Client: My target is a ChrR-like cupin domain-containing protein from Conexibacter, possibly just one domain of it.

The target sequence is MPKELTRLYPEDIARLDPTPMPGWDGVEQRLLARDPDNGSVTARVDVRAGAAVETASSEGWRETFVLAGALLLDGRSFAAGAYLCRPPGEGEQAVAAEEGAVVLQLREVNGALDKPAVALTAEEVDALPWTQKPDGTPGQAFEKILTRGPSGSFARVLRLDGVTPGVALHTYDEDCLVLAGACRVGDETHVAGTYTFNPAGTPHGPFAFIEPLRCVEFANHPPEATTAADSET

My starting design, a 78-residue minibinder, is MRYRVDFTEEERQQVVDFLEDLVDDLEDERRPSRRRVRRYERVVRRARDILEELSDDFDDVRDEFEDLLRRLRRLRRR

Computed backbone of the complex, before any changes:
């Protein structure tokens, strides 16, 4: 099991001790979820004004969603709501603007991640269409696809309201951060800043949306072995 | 961290129906990947363990989970 079933309220995240990001002066992180086997993480990352933060690495995939402030990269400003997805490759870094930056960053060391690389400013994300979430209640669940791979991996923003039709279950691992609104699930209330990780196979819901909710959601598949898992065995 | 104490009978059946469809699709494939079969076996096992832990009455779906796991193990061994 890569990352464990996780729920952190905004006050839980605030209580985590930030740690320096090695090699990145002025960058601190709070680990929200970690794969104990391979070291993949989901982290909240705080970048001091003018400091550089890694957005691409040869060591694995990097997904960066901007929560506050802005990152500057290639003469473009990536303010709150912006998203970058980078496959393993040449290193890349962005510089935090005068107000600094806070980001949610997924660092996936291994995996069958096949998400197309993108770099979308907040304005470009705003321009993406809201479309009906395929498994959602018609007229009450909409998605904005940031990137989607052939394996069914994705990053998306959701806009959700009403009550879901029942319990959800997925074959992918799911990271989710609530950006706005609130929902009730069982005896819990999830508000803006709530982080959840649902490992593949975790039943969850139904959700009742107390306020129309927006979240950013990431779906990843566990890596498939690359050797011939052939007919012989 | 718990977010539910008890799933209803209907909710347990929704989980089983979803997993049944997954296993049916896998059985219909000409040559399913062993890795995908193993992944789905872990998915079914996790769903079973969570429902068993968080339900007052898991027995209504126990046999269905046992059947799903037997079918996946058969596929894995081919």
């Amino acid at each position: 099991m890569p990352k464990e079933l996780t729920r952190l309220y905004p006050e839980d995240i605030a209580r985590l001790d930030p740690t320096p990001m090695p090699g990145w002066d002025g960058v601190e992180q709070r680990l929200l979820a970690r794969d104990p086997d391979n070291g993949s993480v989901t982290a909240r990352v705080d970048v001091r004004a003018g400091a550089a933060v890694e957005t691409a690495s040869s060591e694995g995939w990097r997904e960066t969603f901007v929560l506050a402030g802005a990152l500057l990269l290639d003469g473009r400003s990536f303010a709150a709501g912006a998203y970058l997805c980078r496959p393993p490759g040449e290193g890349e870094q962005a510089v935090a603007a005068e107000e600094g930056a806070v980001v949610l960053q997924l660092r996936e060391v291994n995996g069958a991640l096949d998400k197309p690389a993108v770099a979308l400013t907040a304005e470009e994300v705003d321009a993406l269409p809201w479309t009906q979430k395929p498994d959602g209640t018609p007229g009450q669940a909409f998605e904005k696809i940031l990137t989607r791979g052939p394996s069914g991996s994705f990053a998306r923003v959701l806009r959700l309201d009403g009550v879901t039709p029942g319990v959800a279950l997925h074959t992918y691992d799911e990271d989710c951060l609530v950006l706005a609104g609130a929902c009730r699930v069982g005896d819990e209330t999830h508000v803006a800043g709530t982080y959840t990780f649902n490992p593949a196979g975790t039943p969850h819901g139904p959700f009742a949306f107390i306020e129309p909710l927006r979240c950013v959601e990431f779906a990843n598949h566990p890596p498939e072995a690359t050797t011939a898992a052939d007919s012989e065995t | 961290m718990r977010y539910r104490v008890d799933f209803t009978e209907e909710e347990r059946q929704q989980v089983v129906d979803f997993l049944e469809d997954l296993v049916d699709d896998l059985e219909d494939e000409r040559r399913p990947s062993r890795r995908r079969v193993r992944r789905y076996e872990r998915v079914v096992r996790r769903a079973r363990d969570i429902l068993e832990e968080l339900s007052d009455d898991f027995d209504d779906v126990r046999d269905e989970f046992e059947d799903l796991l037997r079918r996946l193990r058969r596929l894995r061994r081919r």

Where does it sit?

Consultant: Mostly on target loops, around Val167 to Thr171 and Pro199 to Pro203. Its first two helices cover these, and its opening residues reach the target's N-terminal stretch. All structures and outcomes here come from a prediction model, so real binding may differ.

Client: Each step changes the baseline, the best design so far. First come Arg39Gln and Arg46Gln. Binder Arg39 hydrogen-bonds to target His221 and touches Pro222, while Arg46 lies against target Pro199 and Gly201. Is the pair favourable or unfavourable for binding?

Consultant: Unfavourable, by prediction. Both glutamines only graze the target, the His221 bond goes, and the binder shifts. They probably give up the arginines' contacts without forming useful replacements.

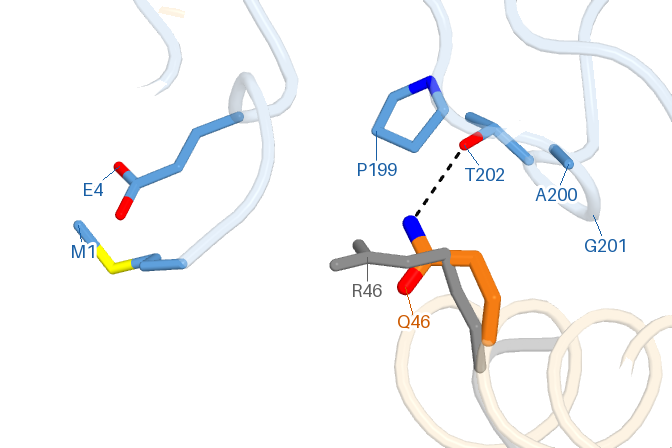
Arg46Gln near target Pro199, Ala200 and Gly201, with the old side chain gray, the new one orange and target residues blue. In every panel, a dashed line is a polar contact in that particular model; only those that persist from model to model count as bonds in the text.

Client: Next are Ile50Tyr and Arg78Val. Ile50 rests on target Thr202 and Pro203, and Arg78 has no lasting contact. Do they reduce affinity?

Consultant: Yes, predicted affinity falls. Tyr50 keeps both partners and reaches target Leu5, but binder Tyr3 loses its own contact there. The larger ring may simply displace a neighbour. Val78 stays off the target, though its share can't be separated.

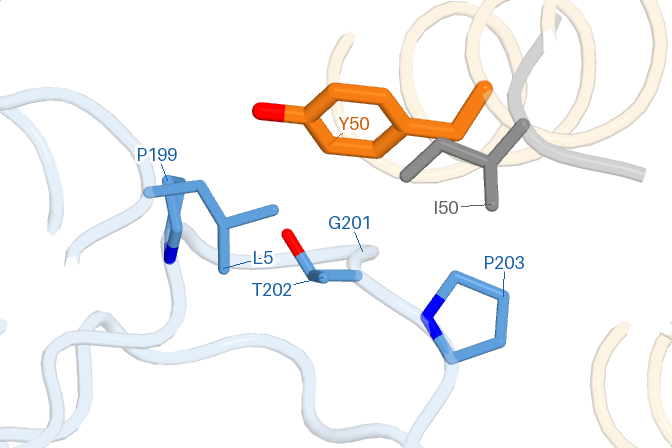
Ile50Tyr beside target Leu5, Thr202 and Pro203.

Client: Take Glu11Asp with Val44Ala. Glu11 touches target Val167, and Val44 has no stable partner. Do they make a better binder?

Consultant: Yes, in the model, and this becomes the baseline. Asp11 still touches Val167, and Ala44 stays clear. Elsewhere, binder Gln14 gains target Gly166, and binder Ala47 gains target Leu169 and Pro203. Smaller side chains may let the helices settle closer, but neither swap can take sole credit.

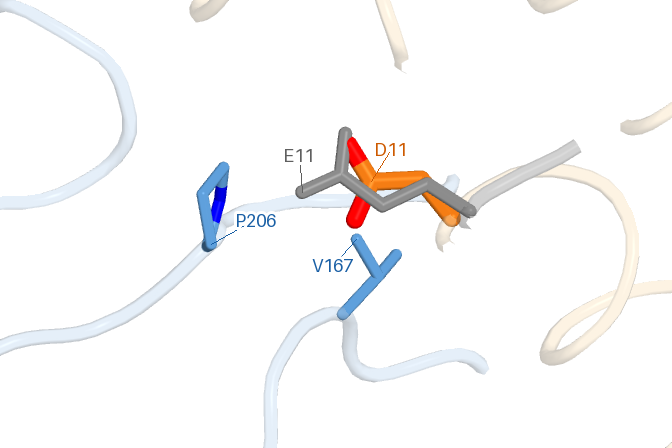
Glu11Asp near target Val167 and Pro206.

Client: Now Phe18Trp, Arg42Ile and Arg76Lys. Phe18 lies on target Leu169 and His170, Arg42 hydrogen-bonds to target Pro223's backbone, and Arg76 skims the target's tail. Is this a gain in affinity?

Consultant: No, computed affinity drops. Trp18 adds target Thr171, Ile42 trades the hydrogen bond for contact with target Glu224 and Ala225, and Lys76 is out of touch. Binder Arg35 also loses its salt bridge to Glu224. The lost polar interactions may outweigh the added surface.

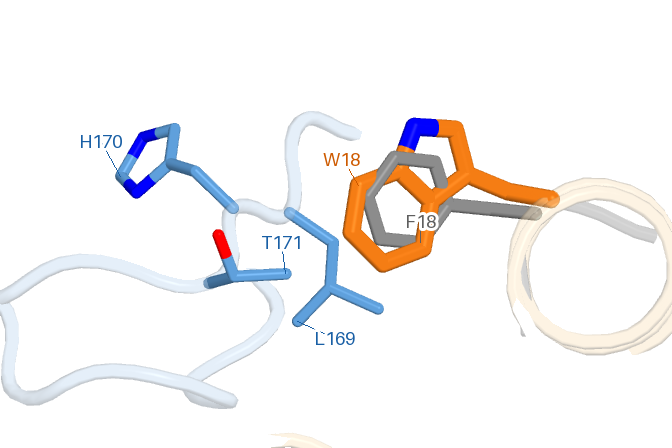
Phe18Trp alongside target Leu169, His170 and Thr171.

Client: Consider Leu19Tyr and Arg38Lys. Leu19 touches target Leu169, and Arg38 touches target Asp230. Which binds more tightly, this variant or the baseline?

Consultant: The baseline, by a wide predicted margin. Lys38 keeps Asp230, but Tyr19 leaves Leu169 and merely brushes target Gly201. The binder moves, and its Arg39 loses target His221. I suspect the bulky, polar-tipped ring fits poorly where two leucines meet.

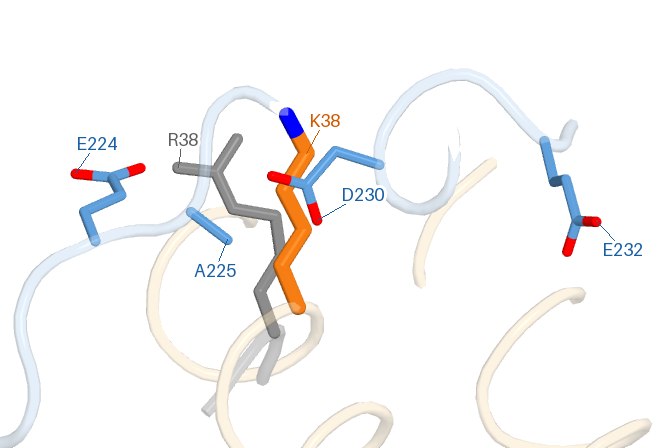
Arg38Lys near target Glu224, Ala225 and Asp230.

Client: Then Phe18Tyr and Arg39Leu. Phe18 still lies on target Leu169 and His170, and Arg39 on target His221 and Pro222. True or false: the variant binds less well than the baseline?

Consultant: False; it is predicted to bind better, so both swaps stay. Tyr18 hydrogen-bonds to Leu169's backbone, while Leu39 gives up His221 and rests on target Pro222 and Ala225. The binder repositions, its Tyr3 and Arg4 gaining hydrogen bonds to target Pro203 and Glu188. The new hydroxyl and the match of leucine to nonpolar neighbours could both help.

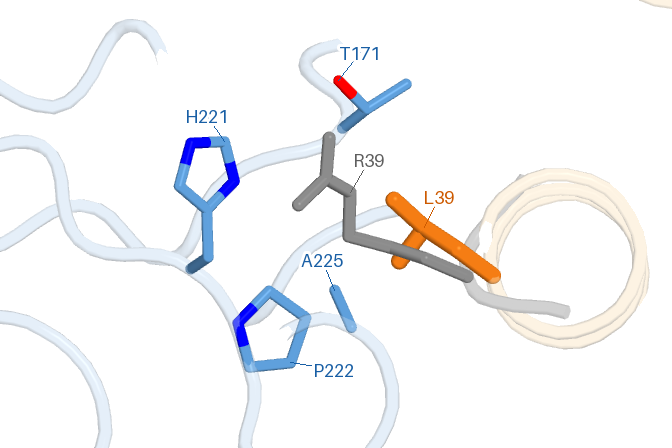
Arg39Leu among target His221, Pro222 and Ala225.

Client: What about Tyr3Glu with Leu19Ile? Tyr3 touches target Leu5 and Arg7 and bonds to Pro203's backbone, while Leu19 meets target Leu169. Favourable or unfavourable?

Consultant: Neither; the prediction looks neutral, and the baseline stands. Ile19 keeps Leu169. Glu3 loses the tyrosine's contacts and sits near the like-charged target Glu188, and the binder shifts. That sounds costly, so the contacts don't explain the tie.

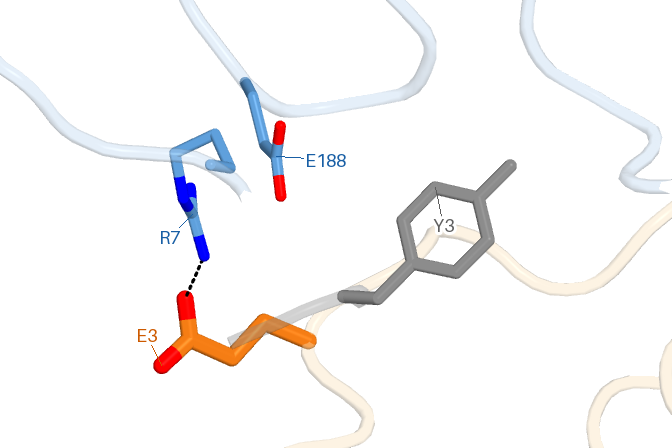
Tyr3Glu near target Arg7 and Glu188, with the old binder laid onto the new pose.

Client: Next, Gln13Arg and Leu39Arg. Gln13 has no regular partner, and Leu39 sits on target Pro222 and Ala225. Is affinity reduced?

Consultant: Yes, the model expects weaker binding. Arg39 recovers its hydrogen bond to target His221, but binder Arg4 loses its bond to target Glu188. Since Arg13 stays off the target, this suggests that leucine suits position 39 better, despite arginine's hydrogen bond.

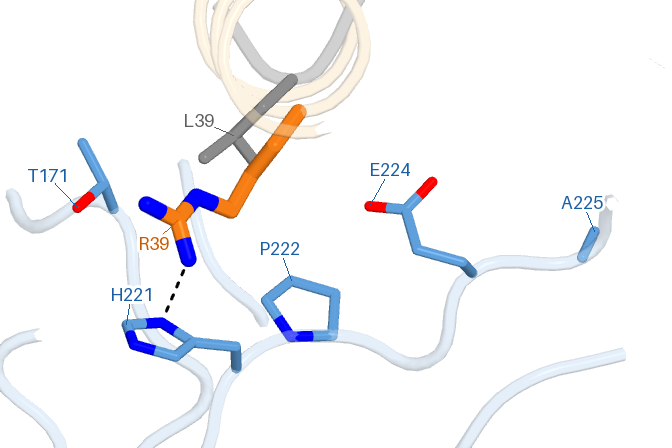
Leu39Arg beside target His221, Pro222 and Ala225.

Client: Now Asp6Asn, Arg31Pro and Arg46Asn. Only Arg46 has steady contacts, touching target Pro199 and Gly201 and bonding to Ala200's backbone. Is the binder better?

Consultant: Yes, as modelled, and all three join the baseline. Asn46 keeps Ala200 and Gly201, drops Pro199, and adds a hydrogen bond to target Thr202. Its short amide seems to fit this loop in a way the longer glutamine doesn't. Asn6 and Pro31 stay off the target but could contribute indirectly.

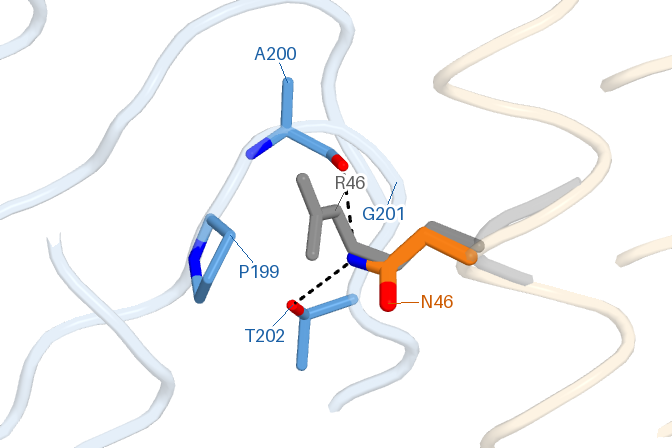
Arg46Asn against target Ala200, Gly201 and Thr202.

Client: Take Arg2Gln and Asp11Glu. Arg2 lies against target Tyr9 and forms a salt bridge with Asp12, and binder Asp11 touches target Val167. Does affinity improve?

Consultant: No, it is expected to fall. Gln2 loses both partners and only skims target Arg7 and Glu188. Glu11 keeps Val167 and adds target Pro206. Losing the charge pair is a plausible cause, though undoing the earlier aspartate swap may also matter.

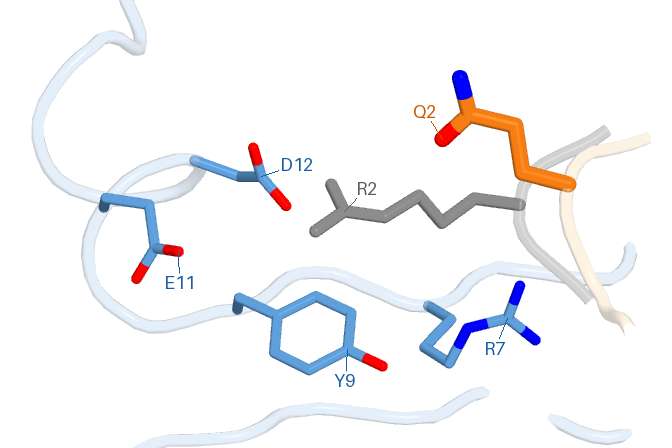
Arg2Gln near target Arg7, Tyr9 and Asp12.

Client: Then Arg2Tyr and Leu39Ile. Arg2 has target Tyr9 and Asp12, and Leu39 now rests on just target Pro222. Which holds tighter, variant or baseline?

Consultant: The baseline, by far, in the prediction. Tyr2 hardly reaches the target, and binder Tyr3 loses its bond to target Pro203. Ile39 still touches Pro222. The missing salt bridge may loosen the binder's N-terminus, and isoleucine, branched close to the backbone, may suit the helix less well.

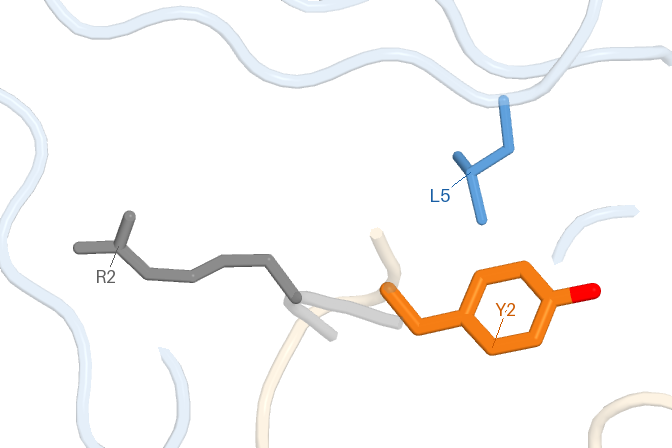
Arg2Tyr near target Leu5, with the old binder laid onto the new pose.

Client: Consider Arg2Phe with Tyr18Met. Arg2 pairs with target Asp12 beside Tyr9, and Tyr18 lies on target Leu169. True or false: this binds less well?

Consultant: True, according to the model. Met18 keeps Leu169, but Phe2 finds no lasting partner, and binder Met1, Tyr3 and Arg4 all lose contacts. The helices gain some, apparently too little to offset a looser N-terminus.

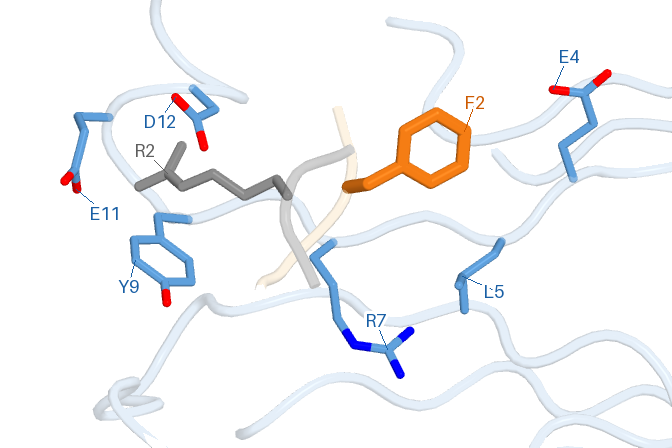
Arg2Phe near target Arg7, Tyr9 and Asp12.

Client: Next are Arg2Ile and Asn46Leu. Arg2 holds target Tyr9 and Asp12, and Asn46 bonds to target Ala200 and Thr202. Favourable or unfavourable?

Consultant: Predicted to be unfavourable. Ile2 makes only a backbone hydrogen bond to target Arg7. Leu46 touches target Pro199 and Gly201 but, although close to asparagine in size, has no polar group to keep its bonds. Either loss could be responsible.

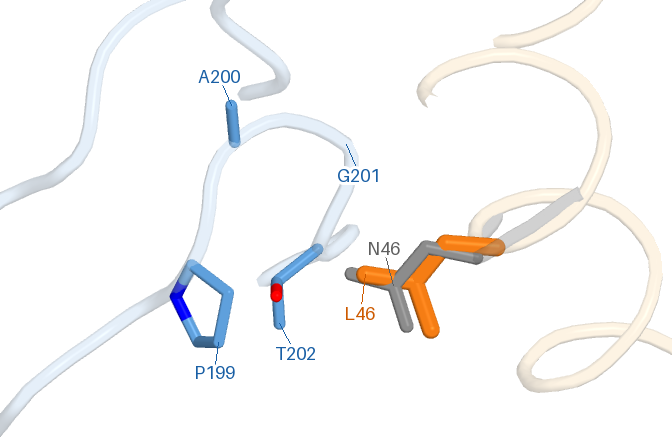
Asn46Leu beside target Pro199, Ala200, Gly201 and Thr202.

Client: Now Arg2Leu, Tyr18Arg and Leu39Phe. The old residues meet target Tyr9 and Asp12, Leu169, and Pro222, respectively. Do these swaps reduce affinity?

Consultant: Yes, computed affinity falls sharply. Leu2 loses the salt bridge, and Arg18 puts a charged side chain against nonpolar Leu169. Phe39 spreads across target Thr171, Ala200, Pro222, Glu224 and Ala225. That wider contact doesn't rescue the design, and I can't apportion the blame.

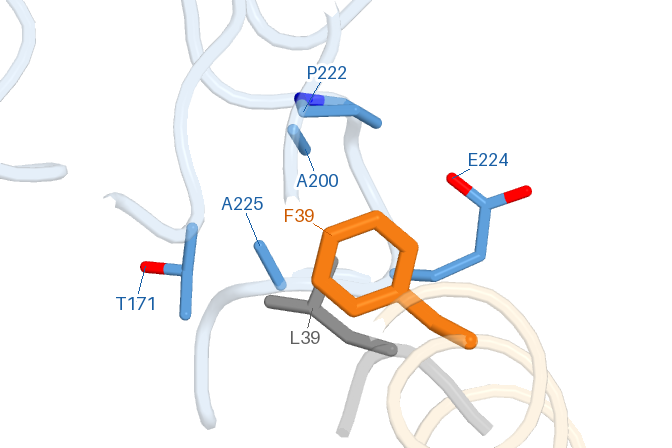
Leu39Phe among target Thr171, Ala200, Pro222, Glu224 and Ala225.

Client: What about Ser33Gln and Val43Phe? Ser33 is off the interface, while Val43 nestles against target Thr171, Ala200 and Gly201. Do they make a better binder?

Consultant: No, a much worse one in the model. Gln33 stays clear, and Phe43 has the same partners as valine. However, binder Asn46 loses contact with Gly201, and binder Ile50 with target Thr202. The ring probably wedges the helix away from this loop.

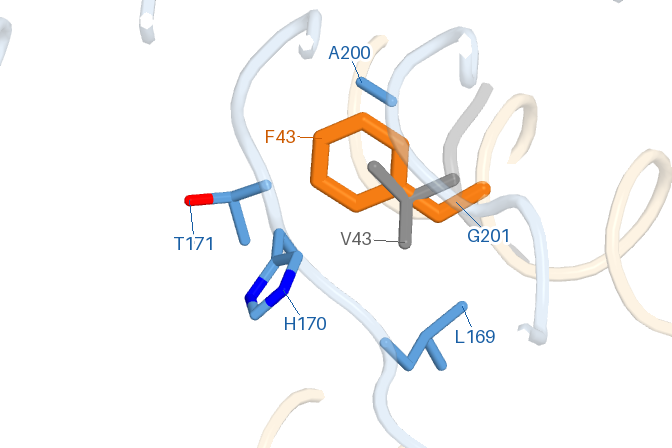
Val43Phe against target Thr171, Ala200 and Gly201.

Client: Take Arg2Trp, Tyr3Lys and Ala47Tyr. Arg2 engages target Tyr9 and Asp12, Tyr3 meets target Leu5, Arg7 and Pro203, and Ala47 bonds backbone to backbone with target Gly201. Is there a gain in affinity?

Consultant: No, a large loss is predicted. Trp2 moves to Leu5, and Lys3 forms a salt bridge with target Asp187. Tyr47 keeps its backbone bond and adds target Leu169, His170, Thr202 and Pro203. Yet binder Arg4 loses its backbone bonds, and binder Val15 loses Pro203. Crowding at 47 and a rearranged N-terminus are both plausible causes.

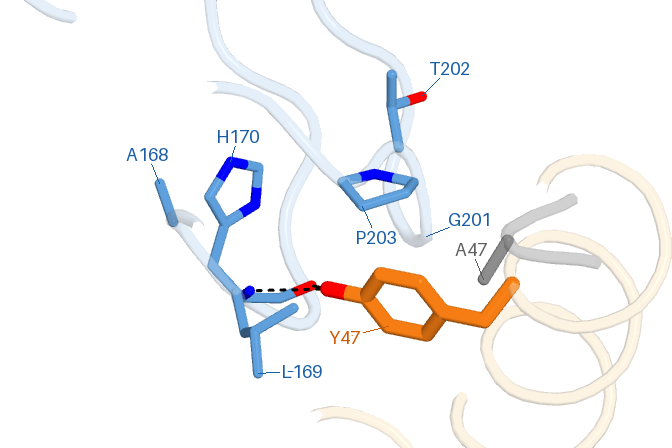
Ala47Tyr among target Leu169, His170, Gly201, Thr202 and Pro203.

Client: Which design comes out best overall?

Consultant: The one carrying Asp6Asn, Glu11Asp, Phe18Tyr, Arg31Pro, Arg39Leu, Val44Ala and Arg46Asn. It is predicted to bind far better than the start, with a confidently modelled interface.

Its sequence is MRYRVNFTEEDRQQVVDYLEDLVDDLEDERPPSRRRVRLYERVARNARDILEELSDDFDDVRDEFEDLLRRLRRLRRR

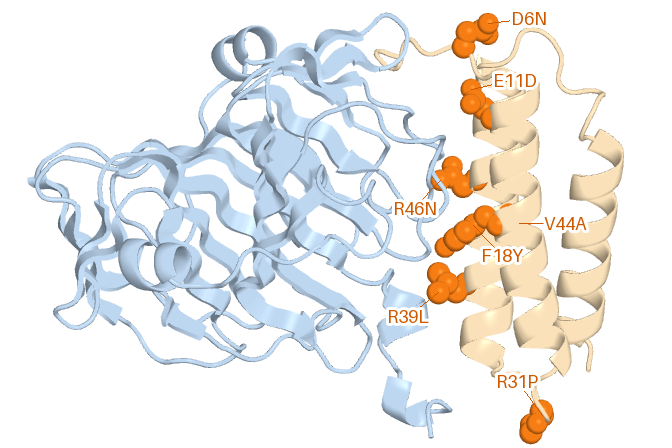
The whole final complex, with the target pale blue, the binder pale orange and side chains that differ from the start as orange spheres.

Client: So what does this target want from a binder?

Consultant: The predictions favour a close, mostly nonpolar fit over its loops. Binder Phe7, Val15, Tyr18, Ile50 and Leu51 cover target Val167, Leu169 and Pro203, with a short Asp11 alongside. They favour small side chains at binder positions 43 and 47, beside target Gly201, and leucine at 39, on target Pro222. Polar groups appear useful where they have a matching partner, as with binder Asn46 at target Ala200 and Thr202, and binder Arg2 at target Asp12.

Every variant lacking Arg2 is predicted to be weaker, as are those with large rings at binder positions 19, 39, 43, 47 or 50. Swaps always come in groups here, so each preference is an inference. Still, the predictions argue against dropping that salt bridge, or adding bulk just to touch more of the target.